The target is an acetyltransferase from Actinomycetota.

Target sequence: MELILRPPTAADEAGCRALPEQLLADGSWEELPSTVAREAAGIDLAPGRVPADFLLAEVDGQVVGRVSIRQALNDFLRTIGGHIGYAVGPDFRRHGCATEILRQSVTRLNALGVDRVLVTCDDDNIASARTIERCGGVLENIWQPSTDPGNEPVKPKRRYWIG

Starting binder sequence: SYSLEVLRDEEGKHHIYLEGKEYILNDPESEVYELELDFNGYLYVLVYNEKKGEKKIYPIKTSNFK

Predicted structure:
């Protein structure tokens, strides 16, 4: 099985909308490829944002997941987002897709001179924690969110360094 | 695209508007300096309290905007 990371195209709308939680449901799909290209190039970024690659994970012509890869860390990314944020569709979990997405993403960052890679997951996300640890992640800490009385509690984040 | 604004009231509370819906964050001694909307339905509000030299991150579910 060969997993390929590639930028999205306009033809990918149906495959991306099939991913759980509707993670790509916001905004105009027709503009998504150009938006992704601009963010990867660091063009027209909102203040404080960093360049990021947004890639689809594909196996045998099927979109199985996605990943955001960032070479630099702003305050949000250093705390919560990390260098790599990935997701795998529920029908493709337990097939090694998450491990391969993460492995390839780390290799991409290492090739760009990022030797220590921050990856995070919800504290109760056992599958993600195992995936990160299999890729050589070492737990630094578990971040606790600041609370606001009118808001539901949010999950703490495990913060791992690979490398 | 989406609309996202932050305004302060007389008590210094932050009124955050996302697509015209409101969330009120009660941290009047802090300044909002970054807002990050994620793919999982959270708005992250990053604040800095200059008097204390402290930064905080408030995760707010977008479904809590009214």

All structures and outcomes described here are computed predictions, and none has been tested by experiment.

The first variant is Y44W+P59A. In the starting binder, Y44 rests against the target's helical residues F76 and I80, while P59 contacts target P145 and V154 and makes a backbone hydrogen bond to N151. The predicted verdict: probably a better binder. The pose shifts, W44 extends its reach to target V154, and A59 gains a backbone hydrogen bond with target E152. The larger ring may fill this nonpolar patch more fully, although the pair does not reveal which substitution matters. This variant becomes the template, the design on which further substitutions are made.

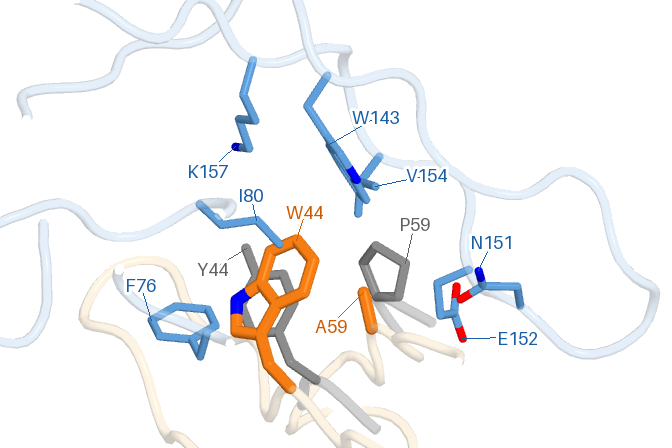
Y44W+P59A near target F76, I80, E152 and V154, with old side chains in gray, new ones in orange and target residues in blue. Here and below, any dashes link polar atoms that lie close in one sampled model; the discussion ignores those that don't recur across predictions.

Y58S shortens a binder strand residue that lies against target N151. If it is introduced, binding is predicted to weaken. Serine hardly reaches N151, and binder Y33 and I57 lose contact with target D75 and I80, respectively. The ring may help seat the binder, so the template keeps it.

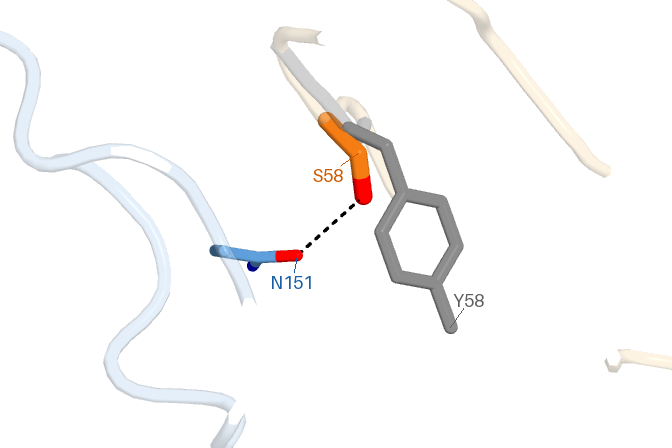
Y58S beside target N151.

I57P+Y58W alters that same tyrosine and its neighbor I57, which touches target T79 and I80 and hydrogen-bonds to N151 through its backbone. Against the template, predicted binding is weaker. The model finds no reliable placement for this binder. Proline lacks an amide hydrogen and suits strands poorly, but the bulkier tryptophan could also be responsible.

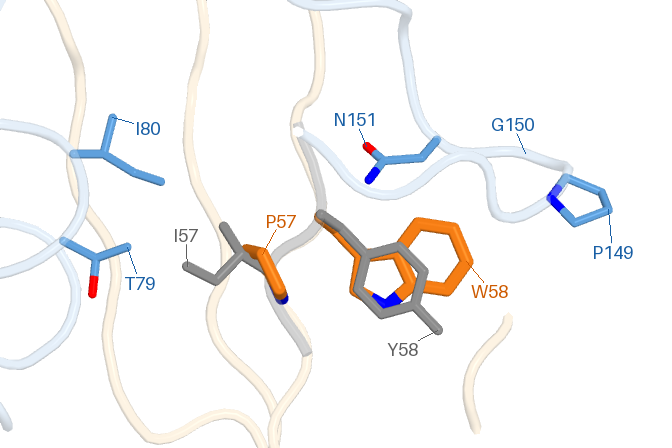
I57P+Y58W with target T79, I80 and N151.

E36Y replaces a binder glutamate that forms a salt bridge with target R49 and touches F76. The model suggests that it leaves affinity higher than before. Y36 hydrogen-bonds to R49 and lies against R49, F76 and L77, while the backbone of binder L37 also gains a bond to R49. Tyrosine probably suits this mixed site because it retains a polar interaction while covering nonpolar surface. The template takes on Y36.

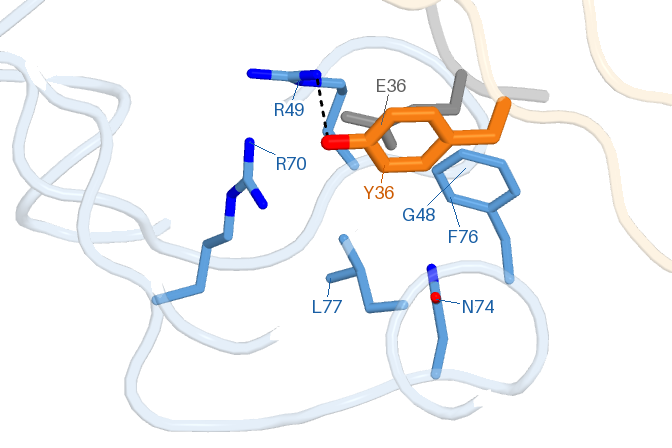
E36Y among target R49, F76 and L77.

In L4F+E34R, the outgoing leucine only grazes target P47. The outgoing glutamate contacts target N74 and D75 and hydrogen-bonds to the backbone of D75 and F76, despite sharing the charge of D75. Predicted recognition of the target is far poorer than in the template, and no dependable pose emerges. Arginine may look like the natural partner for D75, but it cannot accept hydrogen bonds from backbone amides as glutamate can. A poor fit of F4 is also possible.

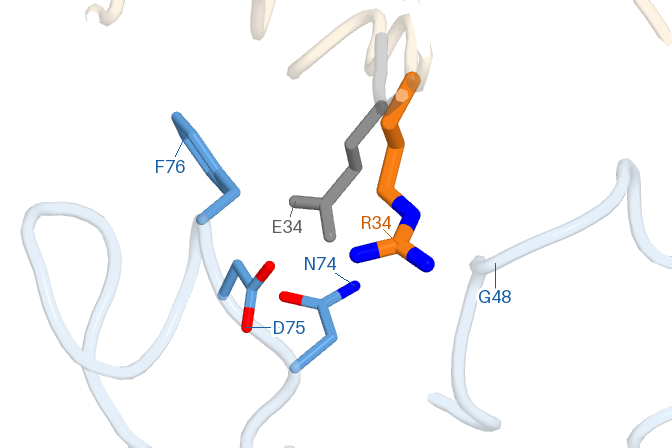
E34R near target N74, D75 and F76.

Y33L+W44L exchanges two aromatic residues of the binder: Y33 touches and hydrogen-bonds to target D75, and W44 spans target F76, I80 and V154. Swapped into the template, the pair severely impairs predicted binding. The placement again becomes uncertain. Leucine offers neither the hydroxyl of tyrosine nor the breadth of tryptophan, and either loss could matter.

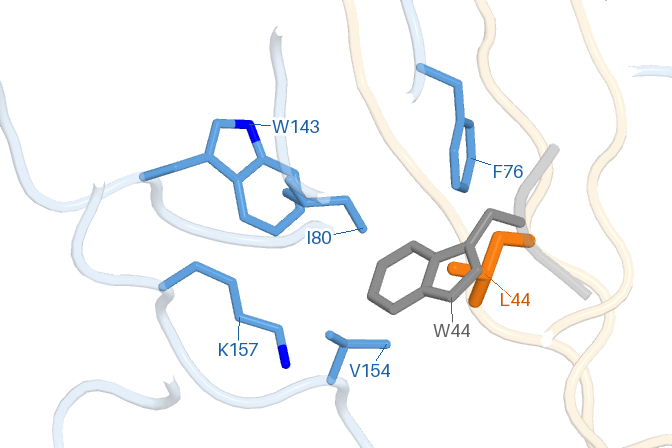
W44L facing target F76, I80 and V154.

F39N+N40F reverses two residues in a binder loop, where F39 contacts target Q22, L23 and R66 and N40 has no lasting partner. The predicted verdict: probably a tighter binder. N39 hydrogen-bonds to target R49, F40 settles against Q22, and binder I57 gains contact with target W143. The exchange seems to give the arginine a polar partner while keeping a ring on the target. Both substitutions enter the template.

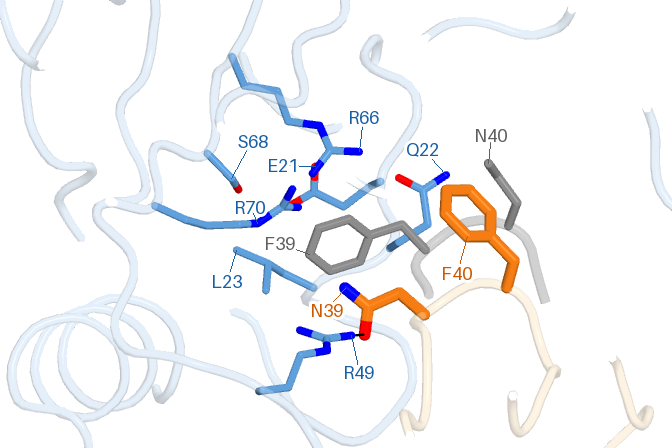
F39N+N40F near target E21, Q22, R49 and R66.

A59P restores the binder's original proline in place of an alanine that touches target V154 and makes backbone hydrogen bonds with N151 and E152. If it is introduced, binding is expected to stay about the same. Proline keeps the V154 contact but loses those bonds, while binder L35 gains a backbone bond with target G48. These changes may offset one another, and the result suggests that W44 supplied the earlier gain. The template retains A59.

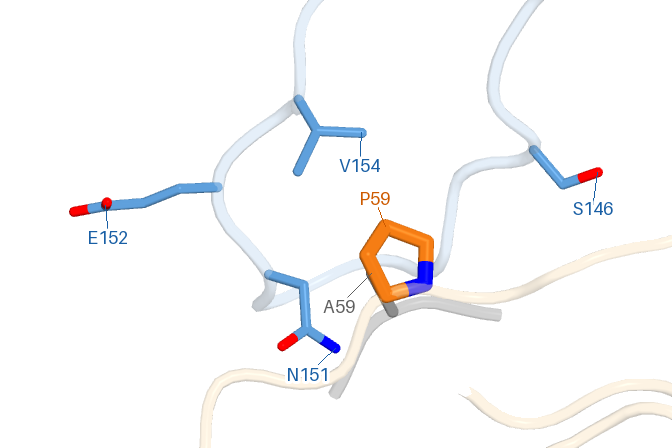
A59P beside target N151, E152 and V154.

G53K adds a side chain at a binder position with no persistent target contact. Compared with the template, predicted binding is equivalent. The lysine finds no partner either, which probably explains the indifference, and it is not adopted.

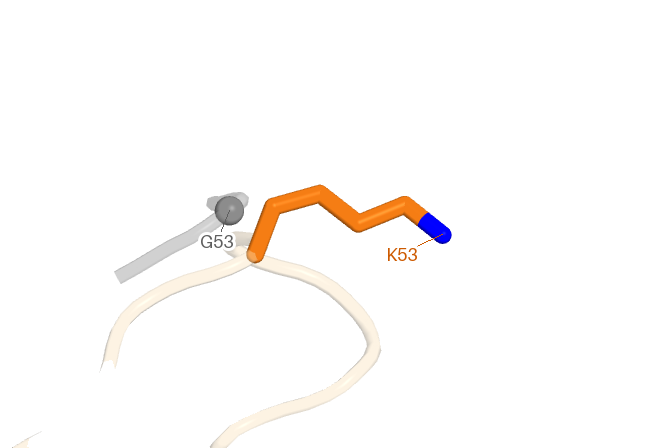
G53K, with no target residue close enough to be drawn.

Y36S+K61Y removes the binder tyrosine that covers target G48, R49, F76 and L77, along with a lysine lying against target E152. The model suggests that the pair leaves affinity much lower than before. S36 retains G48 and F76 but loses L77 and all contact with R49, while Y61 still touches E152. The missing ring at position 36 is a plausible cause, though the loss of positive charge near E152 may contribute.

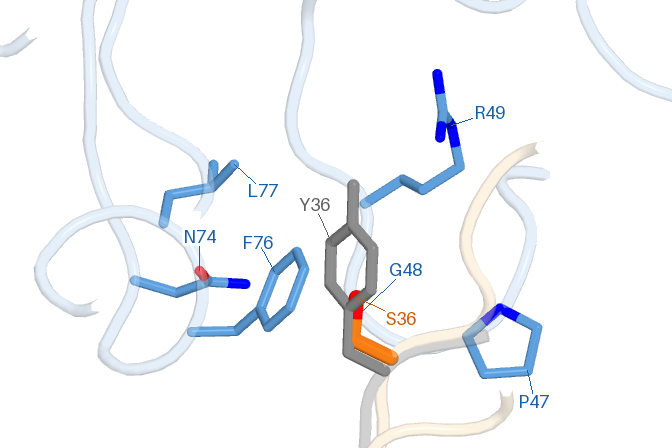
Y36S among target G48, R49, F76 and L77.

L35P affects a binder strand residue that merely brushes target P47 and G48. In this variant, predicted recognition falls far below that of the template. Proline makes the same faint contacts, so these do not explain the result. More likely it distorts the strand carrying binder E34 and Y36, and it cannot donate a backbone hydrogen bond toward target G48.

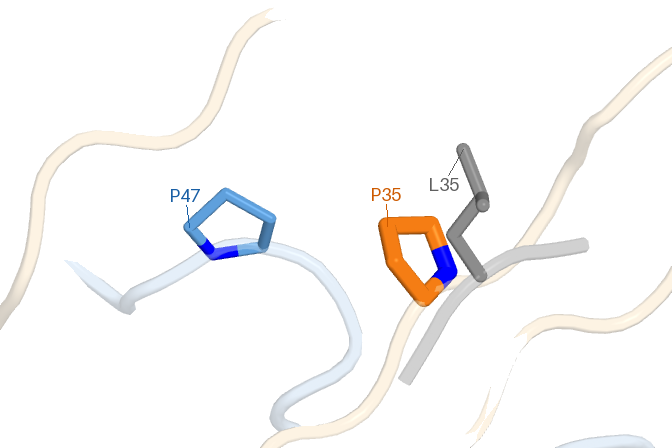
L35P next to target P47.

Y17K+V47T+A59P+T62L combines substitutions at three binder positions that lack stable target contacts with another replacement of A59, the partner of target N151, E152 and V154. Swapped into the template, the set boosts predicted binding. K17, T47 and L62 remain out of contact, P59 touches V154, and the backbone bond between binder L35 and target G48 appears. A59P alone gave that bond without a benefit, so the contacts leave the gain unexplained. All four substitutions are carried forward.

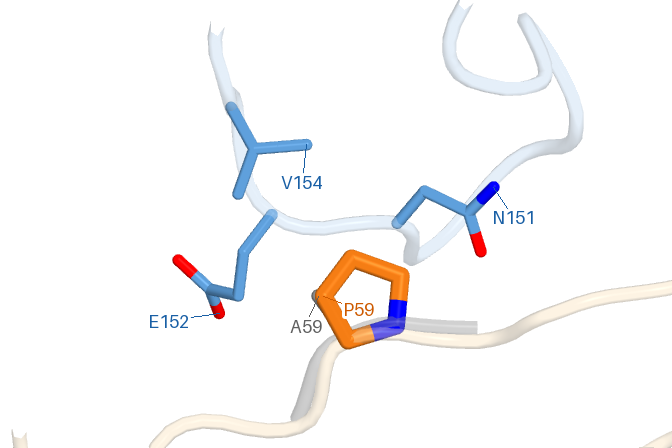
A59P, one of this variant's substitutions, near target N151, E152 and V154.

Y42M replaces a binder tyrosine resting on target E152 and V154. The predicted verdict: probably a stronger binder. M42 keeps only the E152 contact, but binder P59 gains a backbone hydrogen bond with E152 and binder K56 meets target D148. A slimmer, flexible side chain may let this target loop settle closer. M42 joins the template.

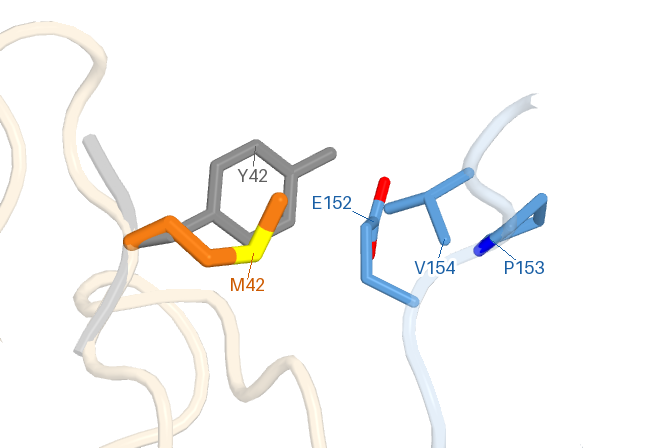
Y42M beside target E152, P153 and V154.

Y36E+N39Q changes two binder residues that hydrogen-bond to target R49, of which Y36 also covers G48, F76 and L77. If both substitutions are introduced, binding is predicted to weaken sharply. E36 recovers its salt bridge to R49 and still touches F76, but gives up G48 and L77. Q39 loses R49, and binder Y2 and L4 leave target P47. As the earlier E36Y variant implies, charge pairing seems a poor substitute for the ring, although the longer amide at position 39 may share the blame.

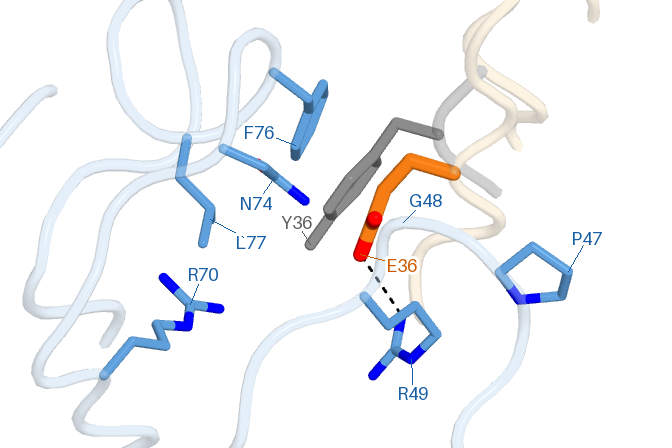
Y36E among target G48, R49, F76 and L77.

M42R puts a positive charge where the binder's methionine touches target E152. Set against the template, predicted binding is equivalent. R42 contacts E152 and V154 without forming a salt bridge, while binder F40 and K56 lose contact with target E21 and D148, respectively. The position seems to accept a long, flexible chain, charged or not. The template keeps M42.

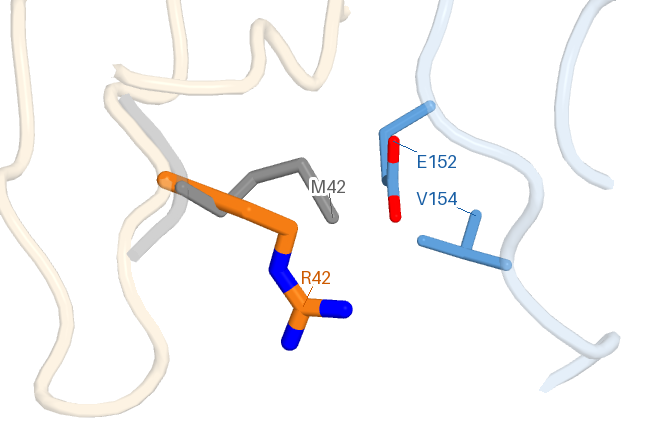
M42R beside target E152 and V154.

D38R reverses the charge of a binder loop residue that just reaches target R49. The model suggests that it leaves affinity lower than before. R38 makes only marginal contact with target R49 and F76, and binder K56 loses target D148. Repulsion from R49 is a reasonable explanation, and D38 stays.

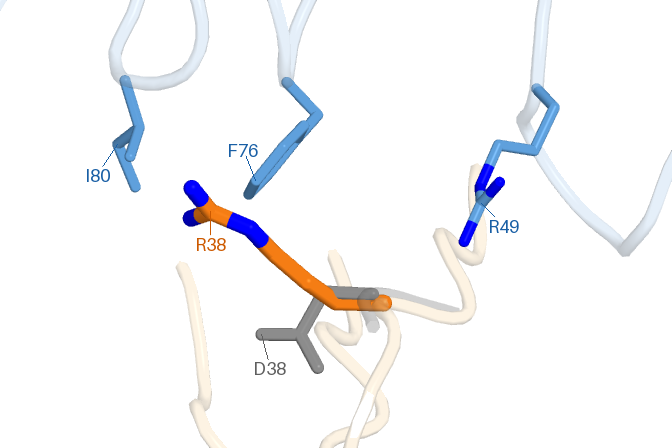
D38R near target R49, F76 and I80.

The best design overall is the template established by Y42M. It differs from the start by Y17K+E36Y+F39N+N40F+Y42M+W44 in place of Y44, together with V47T+T62L, and has proline back at position 59. Its predicted binding is far better than that of the starting binder, and its interface is modelled with confidence.

Its sequence: SYSLEVLRDEEGKHHIKLEGKEYILNDPESEVYELYLDNFGMLWVLTYNEKKGEKKIYPIKLSNFK

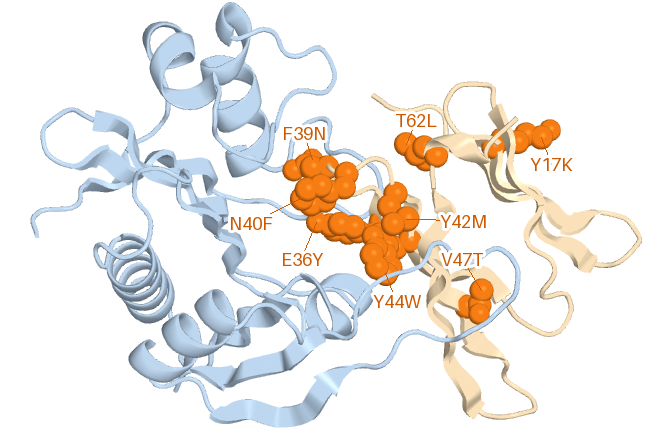
The whole final complex, with the target in pale blue, the binder in pale orange and side chains that differ from the start as orange spheres.

For this target, the predictions favor broad aromatic coverage of the helical patch at F76, L77 and I80. Binder Y36 and W44 provide it, supported by the nonpolar L46 and I57. Target R49 is well served by neutral hydrogen-bonding partners, binder Y36 and N39, with the adjacent F40 lying on target E21. Around target D75, the favored designs keep a hydroxyl at binder Y33, a backbone-binding carboxylate at E34 and a salt bridge from K55. Along the target loop from D148 to V154, they use lysines at binder positions 56 and 61, a ring at 58, alanine or proline at 59, and a flexible chain at 42.

The predictions argue against proline at binder position 35, whose strand pairs with the backbone of target P47 and G48, against serine at 58, and against arginine at 38, close to target R49. Shrinking the rings at binder positions 33, 36 and 44, placing arginine at 34 or placing proline at 57 also looks unfavorable, though each of these setbacks involves a second substitution.